Stepwise changes to a nanobody designed against a Rothia DUF2218 domain-containing protein

Target, the DUF2218 domain-containing protein from Rothia (possibly a single domain of it): MSDSAYPALETLTARSRALVATDRPARYAKQLASHFGHKILAEEIADGHRLTFNRDGNFGGYADILVQPLDGADRLILHVYAEDAEKRERLEQVVGGHLERFGEKDGLVVTFTPGD

Starting nanobody (VHH), numbered sequentially along the chain: QVQLVESGGGVVQTGDSLMLSCTVSGHLFDFFPYGWFRQTPRKQREFVAAIGDSGSNTIYGNSVKGRFTVSRDNAKNMVYLRMNSLKPEDTAVYFCAVFNNLTTRYDSEKGADYWGQGTQVTVSS

Modelled complex:
């Protein structure tokens, strides 16, 4: 039985992921989570934070900001979960765009790949 | 898809004030910048004003600085342009636009992704 006011993650079939190339994954992860935490619910999860995009009952989806080891180094990984492709793309624009703005001097590029 | 609809245009006299509204549909209004541009039949679109996603970062074109004020109401998904001390030179179709790429410049039409249909403002001398 659901104990949340928001849709269960497993019901969100429009998904994408971005592996962000950076030498500073933890710094950018912290900056991104802190920025959004002023506007929306940001919760600690394993390896990072989950952002819940909901405005007055208009649910936009979840975004997970993760720092996970890969090939001997920590990597910044973003996941987007949404109800449909339009919402997924909108979330990609929001989360990816803000991260790119924060990392502009480092030339950060955030590219989401749709998928499981 | 994001849709933008301008309203509040009309015919006014030199020196009058007018407020334009832009109603924005679609998701995550709060997280994007918006801008106002204007166009006469013989000229390229001219930047008028823009407002950042924070609501406090505003930019104005040189020809409107001090006379126009851009604002937004995130609860209503609205962007506003208050136009004071109107002149015949302000006669144009006014367009609202959204900038989906947060690293683009807000004062260039090249950075805008979606546009409204426009609202006519005519300032009589």
């Amino acid at each position: 039985m659901s104990d949340s006011a928001y849709p269960a993650l497993e019901t969100l079939t429009a998904r994408s992921r971005a592996l962000v190339a950076t030498d500073r994954p933890a710094r950018y992860a912290k900056q991104l989570a802190s920025h959004f935490g002023h506007k929306i619910l940001a919760e600690e999860i394993a390896d990072g934070h989950r952002l819940t995009f909901n405005r007055d009952g208009n649910f936009g989806g979840y975004a997970d900001i993760l720092v996970q080891p890969l090939d001997g180094a920590d990597r910044l990984i973003l996941h987007v979960y949404a109800e449909d492709a339009e919402k997924r793309e909108r979330l990609e624009q929001v989360v990816g765009g803000h991260l790119e703005r924060f990392g502009e001097k480092d030339g950060l590029v955030v590219t989401f790949t749709p998928g499981d | 898809q994001v849709q933008l609809v301008e309203s509040g245009g009309g015919v006014v006299q030199t020196g009058d004030s007018l407020m334009l509204s832009c109603t924005v549909s679609g998701h995550l209004f709060d997280f994007f910048p918006y801008g106002w541009f204007r166009q006469t039949p013989r000229k390229q679109r001219e930047f008028v004003a823009a407002i950042g996603d924070s609501g406090s970062n505003t930019i104005y074109g040189n020809s409107v600085k001090g006379r126009f004020t851009v604002s937004r109401d995130n609860a209503k998904n609205m962007v506003y342009l208050r136009m004071n001390s109107l002149k015949p030179e302000d006669t144009a179709v006014y367009f609202c636009a959204v900038f989906n790429n947060l690293t683009t410049r807000y004062d260039s039409e090249k950075g805008a992704d979606y546009w409204g249909q426009g609202t006519q403002v005519t300032v009589s001398s």

All structures and effects on binding described here were computed, and none has been tested by experiment.

Step 1. Binder Asp53, in CDR2, was changed to Glu. The predicted bond with the target was about as strong as in the parent, here the starting design. Asp53 had formed salt bridges with target Lys39 and Arg101 and a hydrogen bond with His98. Glu53 kept the Lys39 and His98 interactions, lost Arg101 and gained a hydrogen bond with target His35. The longer side chain still offered a carboxylate to this basic patch, and the exchange of partners appeared to balance out. Asp53 was retained.

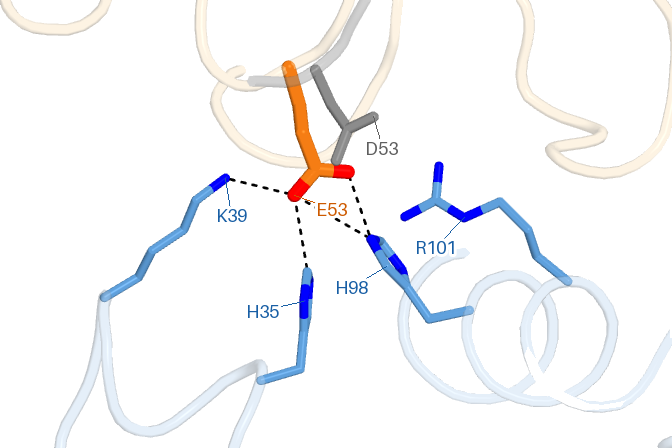
Asp53 to Glu beside target His35, Lys39, His98 and Arg101, with the old side chain in gray, the new one in orange and target residues in blue. The close-ups each come from a single predicted structure, whose polar contacts are dashed; some don't hold up in repeat predictions, and the text doesn't count them.

Step 2. Binder Phe31 (CDR1) was changed to Asn, and Asn100 (CDR3) to Trp. The variant was expected to bind far more weakly than the parent. Phe31 had nestled among target Phe36, Lys39, Phe53, Val94 and His98, while Asn100 had hydrogen-bonded to Arg90 and rested against Gln93. The variant could not be placed reliably on the target, so its contacts were unknown. A small amide would be a poor filler for the largely hydrophobic site of Phe31, and Trp might have been too bulky at position 100, but the effects could not be separated. Neither change was kept.

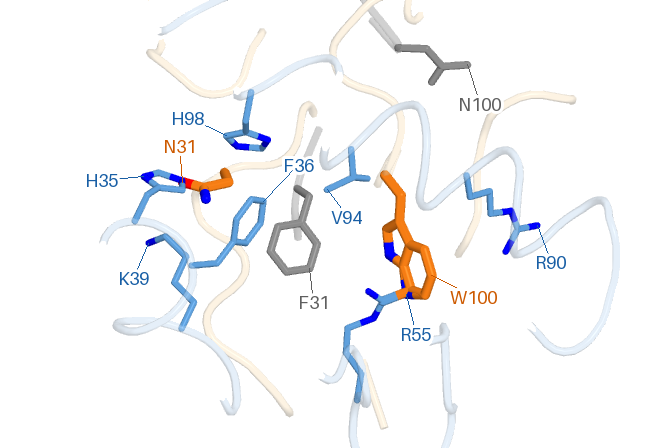
Phe31 to Asn and Asn100 to Trp, shown with target residues including Phe36, Lys39, Arg90, Val94 and His98.

Step 3. Binder Asp30, in CDR1, was changed to Tyr. The computed effect on binding was strongly unfavorable. Asp30 had lain against Arg55, on a strand of the target, and formed a salt bridge with it. No dependable binding mode emerged with Tyr. Because this change was made alone, the loss could be assigned to position 30, where removal of the negative charge, the bulk of the ring, or both were likely responsible. The parent was unchanged.

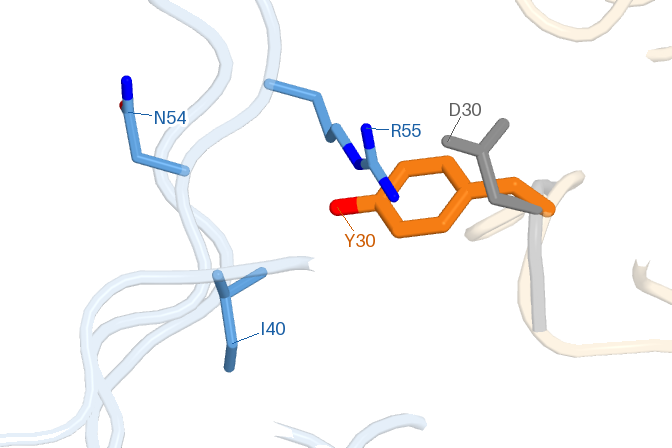
Asp30 to Tyr, overlaid on the parent's pose, near target Ile40, Asn54 and Arg55.

Step 4. In CDR1 of the binder, Phe32 was changed to Tyr and Tyr34 to Arg. With these installed, the nanobody was predicted to be a greatly inferior binder. Phe32 had sat against Arg90, Gln93 and Val94 on a target helix, whereas Tyr34 had only grazed Arg90. The variant's position on the target was uncertain. The added hydroxyl at position 32 may have been hard to accommodate, and Arg34 would have brought positive charge close to target Arg90. Either could have accounted for the result, and both were discarded.

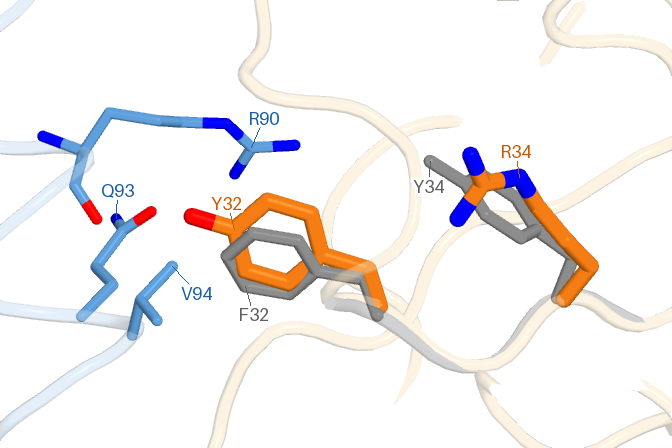
Phe32 to Tyr and Tyr34 to Arg, overlaid on the parent's pose, with target Arg90, Gln93 and Val94.

Step 5. Binder Asp53 and Thr103, the latter in CDR3, were each changed to Gln. The modeled interface was plausibly much less stable than the parent's, and no trustworthy arrangement of the complex was obtained. Gln53 could still make hydrogen bonds but lacked the charge with which Asp53 had engaged target Lys39 and Arg101. Since the similarly sized Glu had been tolerated in step 1, neutralization was a reasonable explanation. However, Thr103 had rested on target Glu100 and Arg101, and its replacement might also have contributed. The changes were not adopted.

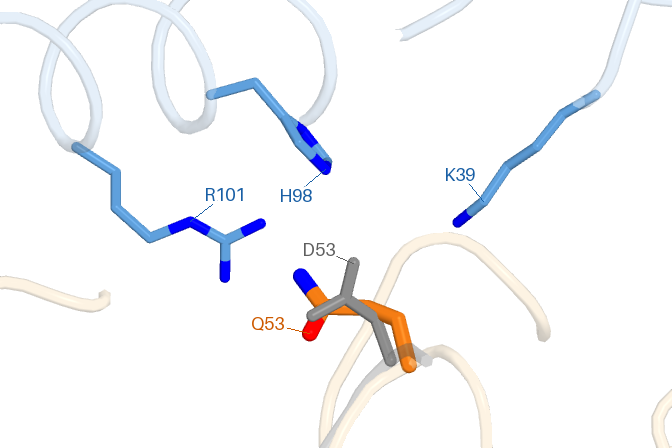
Asp53 to Gln, overlaid on the parent's pose, with target Lys39, His98 and Arg101.

Step 6. Binder Phe32 was changed to Trp, and Leu102 (CDR3) to Phe. The predicted affinity for the target was far lower than the parent's. Both original residues had lain along the same target helix, Phe32 on Arg90, Gln93 and Val94, and Leu102 on Gly97 and His98. A glycine lets a neighboring side chain approach the helix backbone closely, so larger rings might have disturbed a snug fit. This remained conjecture, as the variant had no well-defined pose and neither change was examined alone. The parent was retained.

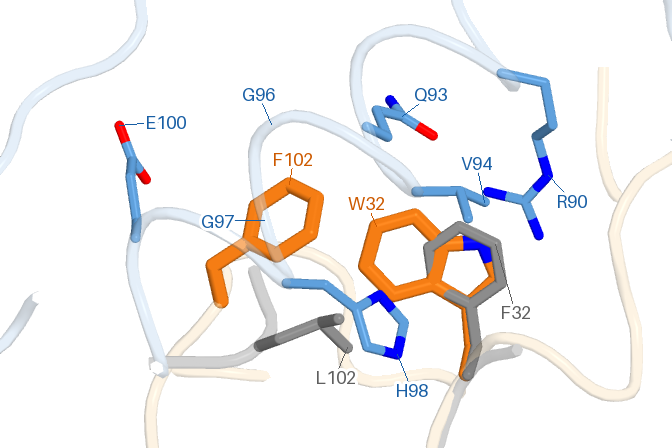
Phe32 to Trp and Leu102 to Phe, overlaid on the parent's pose, with target residues including Arg90, Gln93, Val94, Gly97 and His98.

Step 7. Binder Asp30 was changed to Glu. In this variant the predicted bond with the target was stronger than in the parent. Like Asp, Glu30 lay against target Arg55 and formed a salt bridge with it. Elsewhere, binder His27 lost its hydrogen bond to target Asn58. The contacts therefore did not explain the gain, although the extra methylene may have let the carboxylate meet Arg55 with less strain. Together with step 3, the result suggested that this site suited a flexible acid much better than a neutral ring. The variant became the parent.

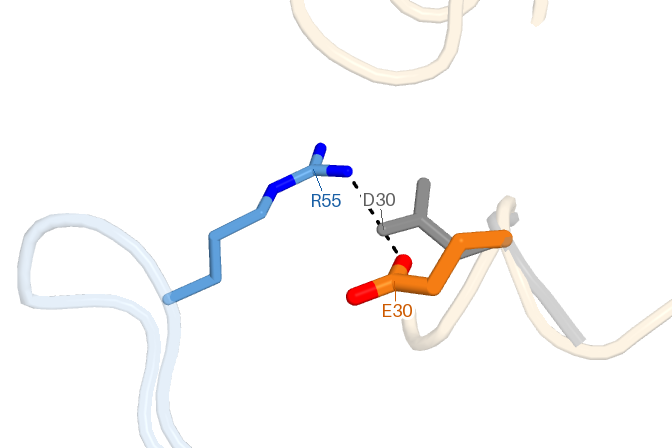
Asp30 to Glu beside target Arg55.

Step 8. Binder Phe31 was changed to Leu, and Phe32 to Gln. The variant was expected to bind much more weakly than the parent. The adjacent rings had together covered target Val94, with Phe31 extending toward Phe36 and Phe53, and Phe32 toward Arg90 and Gln93. Leu kept hydrophobic character but offered less surface, while Gln put a polar group where a ring had been. No credible complex was modeled. The loss of aromatic packing was a likely cause, although the share of each position was unknown. Both phenylalanines were retained.

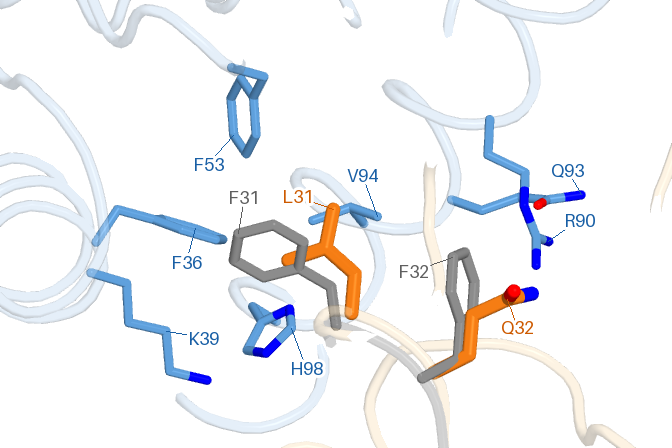
Phe31 to Leu and Phe32 to Gln, overlaid on the parent's pose, with target Phe36, Lys39, Phe53, Arg90, Gln93, Val94 and His98.

Step 9. Binder Asp53 was changed to Leu, and Leu102 to Lys. The pair was computed to be highly unfavorable for binding, and the variant could not be positioned with confidence. Leu53 removed the acid that had paired with target Lys39 and Arg101, and Lys102 put a positive charge where Leu had covered Gly97 and His98. Both changes made the binder more positive opposite a basic part of the target, which may have worked against association. Neither was carried forward.

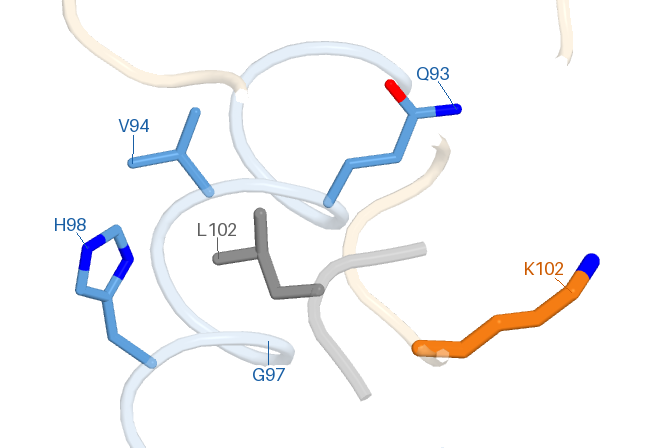
Leu102 to Lys, overlaid on the parent's pose, with target Gln93, Val94, Gly97 and His98.

Step 10. Binder Leu28 (CDR1) was changed to Phe, and Ser54 (CDR2) to Asp. With these installed, the nanobody was predicted to be a superior binder. Leu28 had fitted between strand residue Phe53 and helix residues Arg90, Leu91 and Val94 of the target. Phe28 kept these contacts and also reached Gly60. Binder His27 came to rest on target Asn58 but lost a backbone hydrogen bond with Arg90. Position 54 made no consistent contact as either Ser or Asp. Fuller occupation of the hydrophobic site was a plausible source of the gain, but a longer-range effect of the new negative charge could not be excluded. Both changes entered the parent.

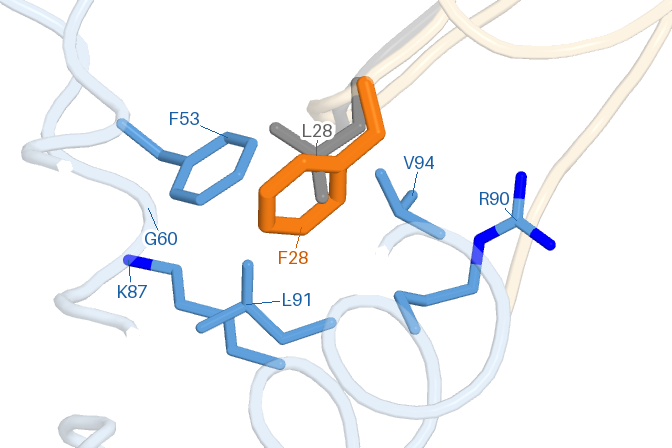
Leu28 to Phe among target Phe53, Gly60, Lys87, Arg90, Leu91 and Val94.

Step 11. Binder Asp53 was changed to Leu, this time alone. The modeled interface was plausibly far less stable than the parent's, and no reliable pose was found. Leu could supply neither the salt bridges with target Lys39 and Arg101 nor the hydrogen bond with His98. This change might thus have sufficed to explain step 9, leaving the effect of Lys102 unresolved. Of the replacements tried at position 53, only Glu had been tolerated, which pointed to a need for negative charge. Asp53 stayed in place.

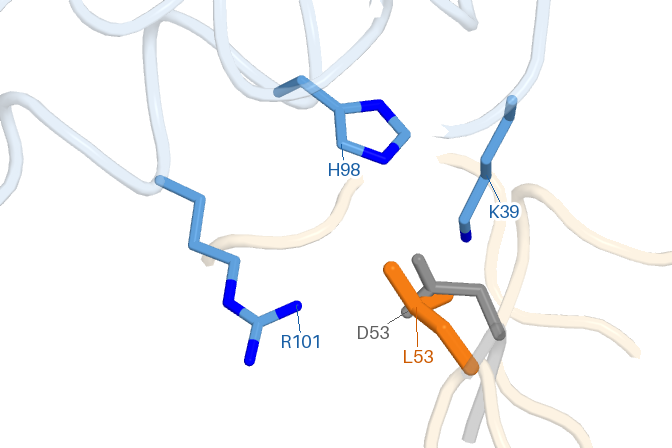
Asp53 to Leu near target Lys39, His98 and Arg101.

Step 12. In CDR3 of the binder, Asn100 was changed to Leu and Glu109 to Pro. The predicted affinity was higher than the parent's. Leu100 continued to lie against target Gln93 but gave up the hydrogen bond that Asn had made with Arg90, so that bond was evidently dispensable in this variant. Neither Glu109 nor Pro109 touched the target consistently. Leu may have suited the aliphatic part of Gln93, or Pro may have restrained the loop in a useful shape, but the contacts did not settle the matter. Both changes were carried forward.

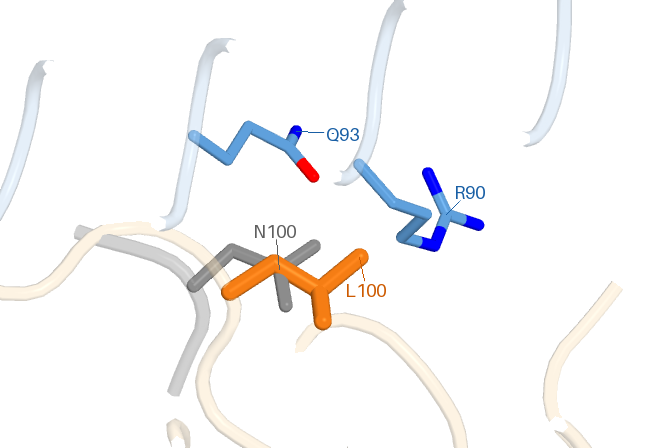
Asn100 to Leu beside target Arg90 and Gln93.

Step 13. In CDR3 of the binder, Asp107 was changed to Ser and Ala112 to Tyr. The predicted bond with the target was weaker than in the parent. Neither position made lasting contact with the target before or after, yet the interface shifted. Binder Leu100 left target Gln93, while binder Leu102 met Arg101 and binder Asp53 gained a backbone hydrogen bond with Lys39. An indirect effect on the shape of the loop was possible, and the added contacts did not translate into a better outcome. The changes were dropped.

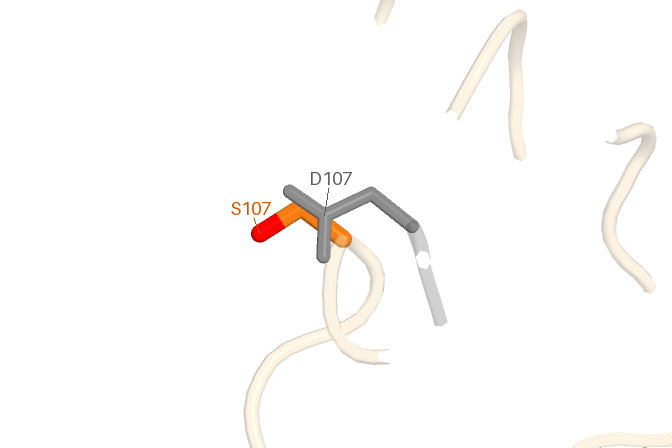
Asp107 to Ser, with no target residue near enough to be drawn.

Step 14. Binder Phe99, in CDR3, was changed to Lys. The variant was expected to bind more weakly than the parent. Neither residue engaged the target persistently, so direct contacts gave no explanation. Phe99 may have supported the binding loops from within the nanobody, or the added positive charge may have been unwelcome near a target surface rich in Arg and Lys. Phe99 was retained.

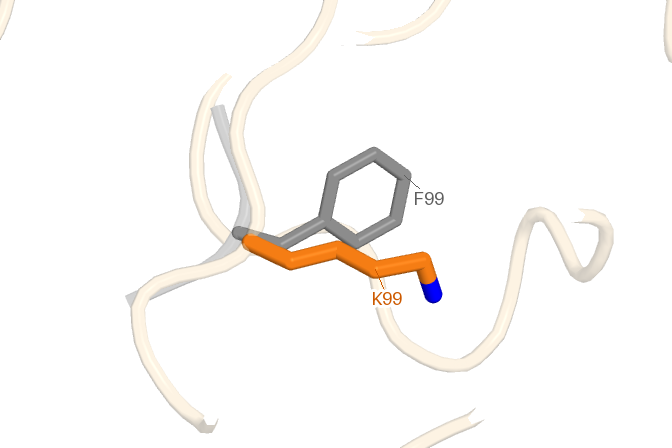
Phe99 to Lys, with no target residue within drawing range.

Step 15. Binder Thr103 was changed to Val. The change had essentially no computed effect on binding. In this parent, Thr103 only brushed target Glu100, whereas Val103 lay against both Glu100 and Arg101. Replacing a hydroxyl with a methyl group preserved the size and branching of the side chain, and the added contact with these charged residues apparently contributed little. Thr103 was kept.

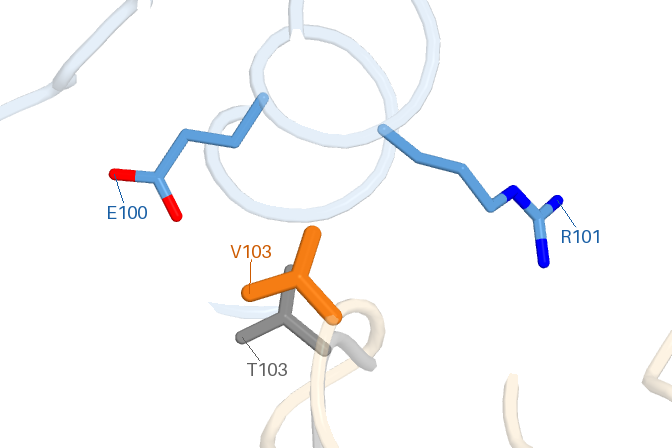
Thr103 to Val beside target Glu100 and Arg101.

The best design overall was the variant from step 12, which carried Leu28 to Phe, Asp30 to Glu, Ser54 to Asp, Asn100 to Leu and Glu109 to Pro. It was predicted to bind far better than the starting design, and its interface was modeled with moderate confidence.

Final nanobody: QVQLVESGGGVVQTGDSLMLSCTVSGHFFEFFPYGWFRQTPRKQREFVAAIGDDGSNTIYGNSVKGRFTVSRDNAKNMVYLRMNSLKPEDTAVYFCAVFLNLTTRYDSPKGADYWGQGTQVTVSS

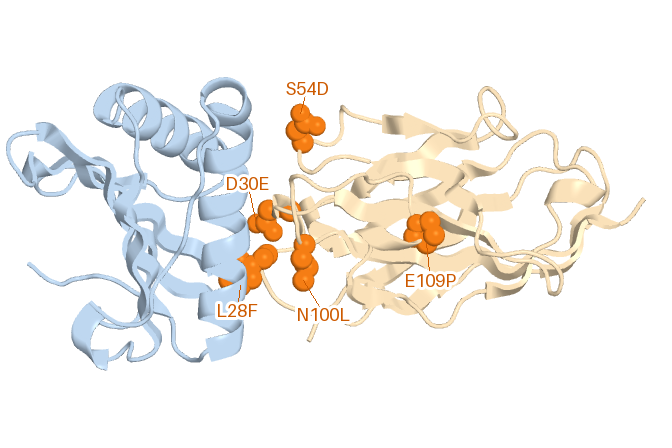
The whole final complex, with the target in pale blue, the binder in pale orange and the side chains that differ from the start as orange spheres.

Taken together, the predictions favored a binder that set aromatic side chains against the target's hydrophobic patch and acids against the basic residues around it. In CDR1, Phe28 occupied the site lined by target Phe53, Gly60, Leu91 and Val94, Phe31 lay against Phe36, Lys39, Phe53 and Val94, and Phe32 covered Arg90, Gln93 and Val94. Every variant that replaced Phe31 or Phe32 fared far worse, although each carried a second change. The clearest single-position evidence concerned the acids: binder position 30 favored Glu opposite target Arg55, and position 53 favored Asp or Glu near Lys39 and His98, with Asp also reaching Arg101.

In CDR3, the favored design placed Leu100 against target Gln93 and Leu102 against Gly97 and His98, while position 103 accepted Thr or Val. Asp54 and Pro109 were included without their separate value being established. The predictions argued against Tyr at position 30, loss of the acid at 53 and Lys at 99, and more tentatively against other added positive charges or larger rings at 32 and 102. They also called for care with CDR3 residues outside the interface, where changes could lower the predicted affinity without touching the target.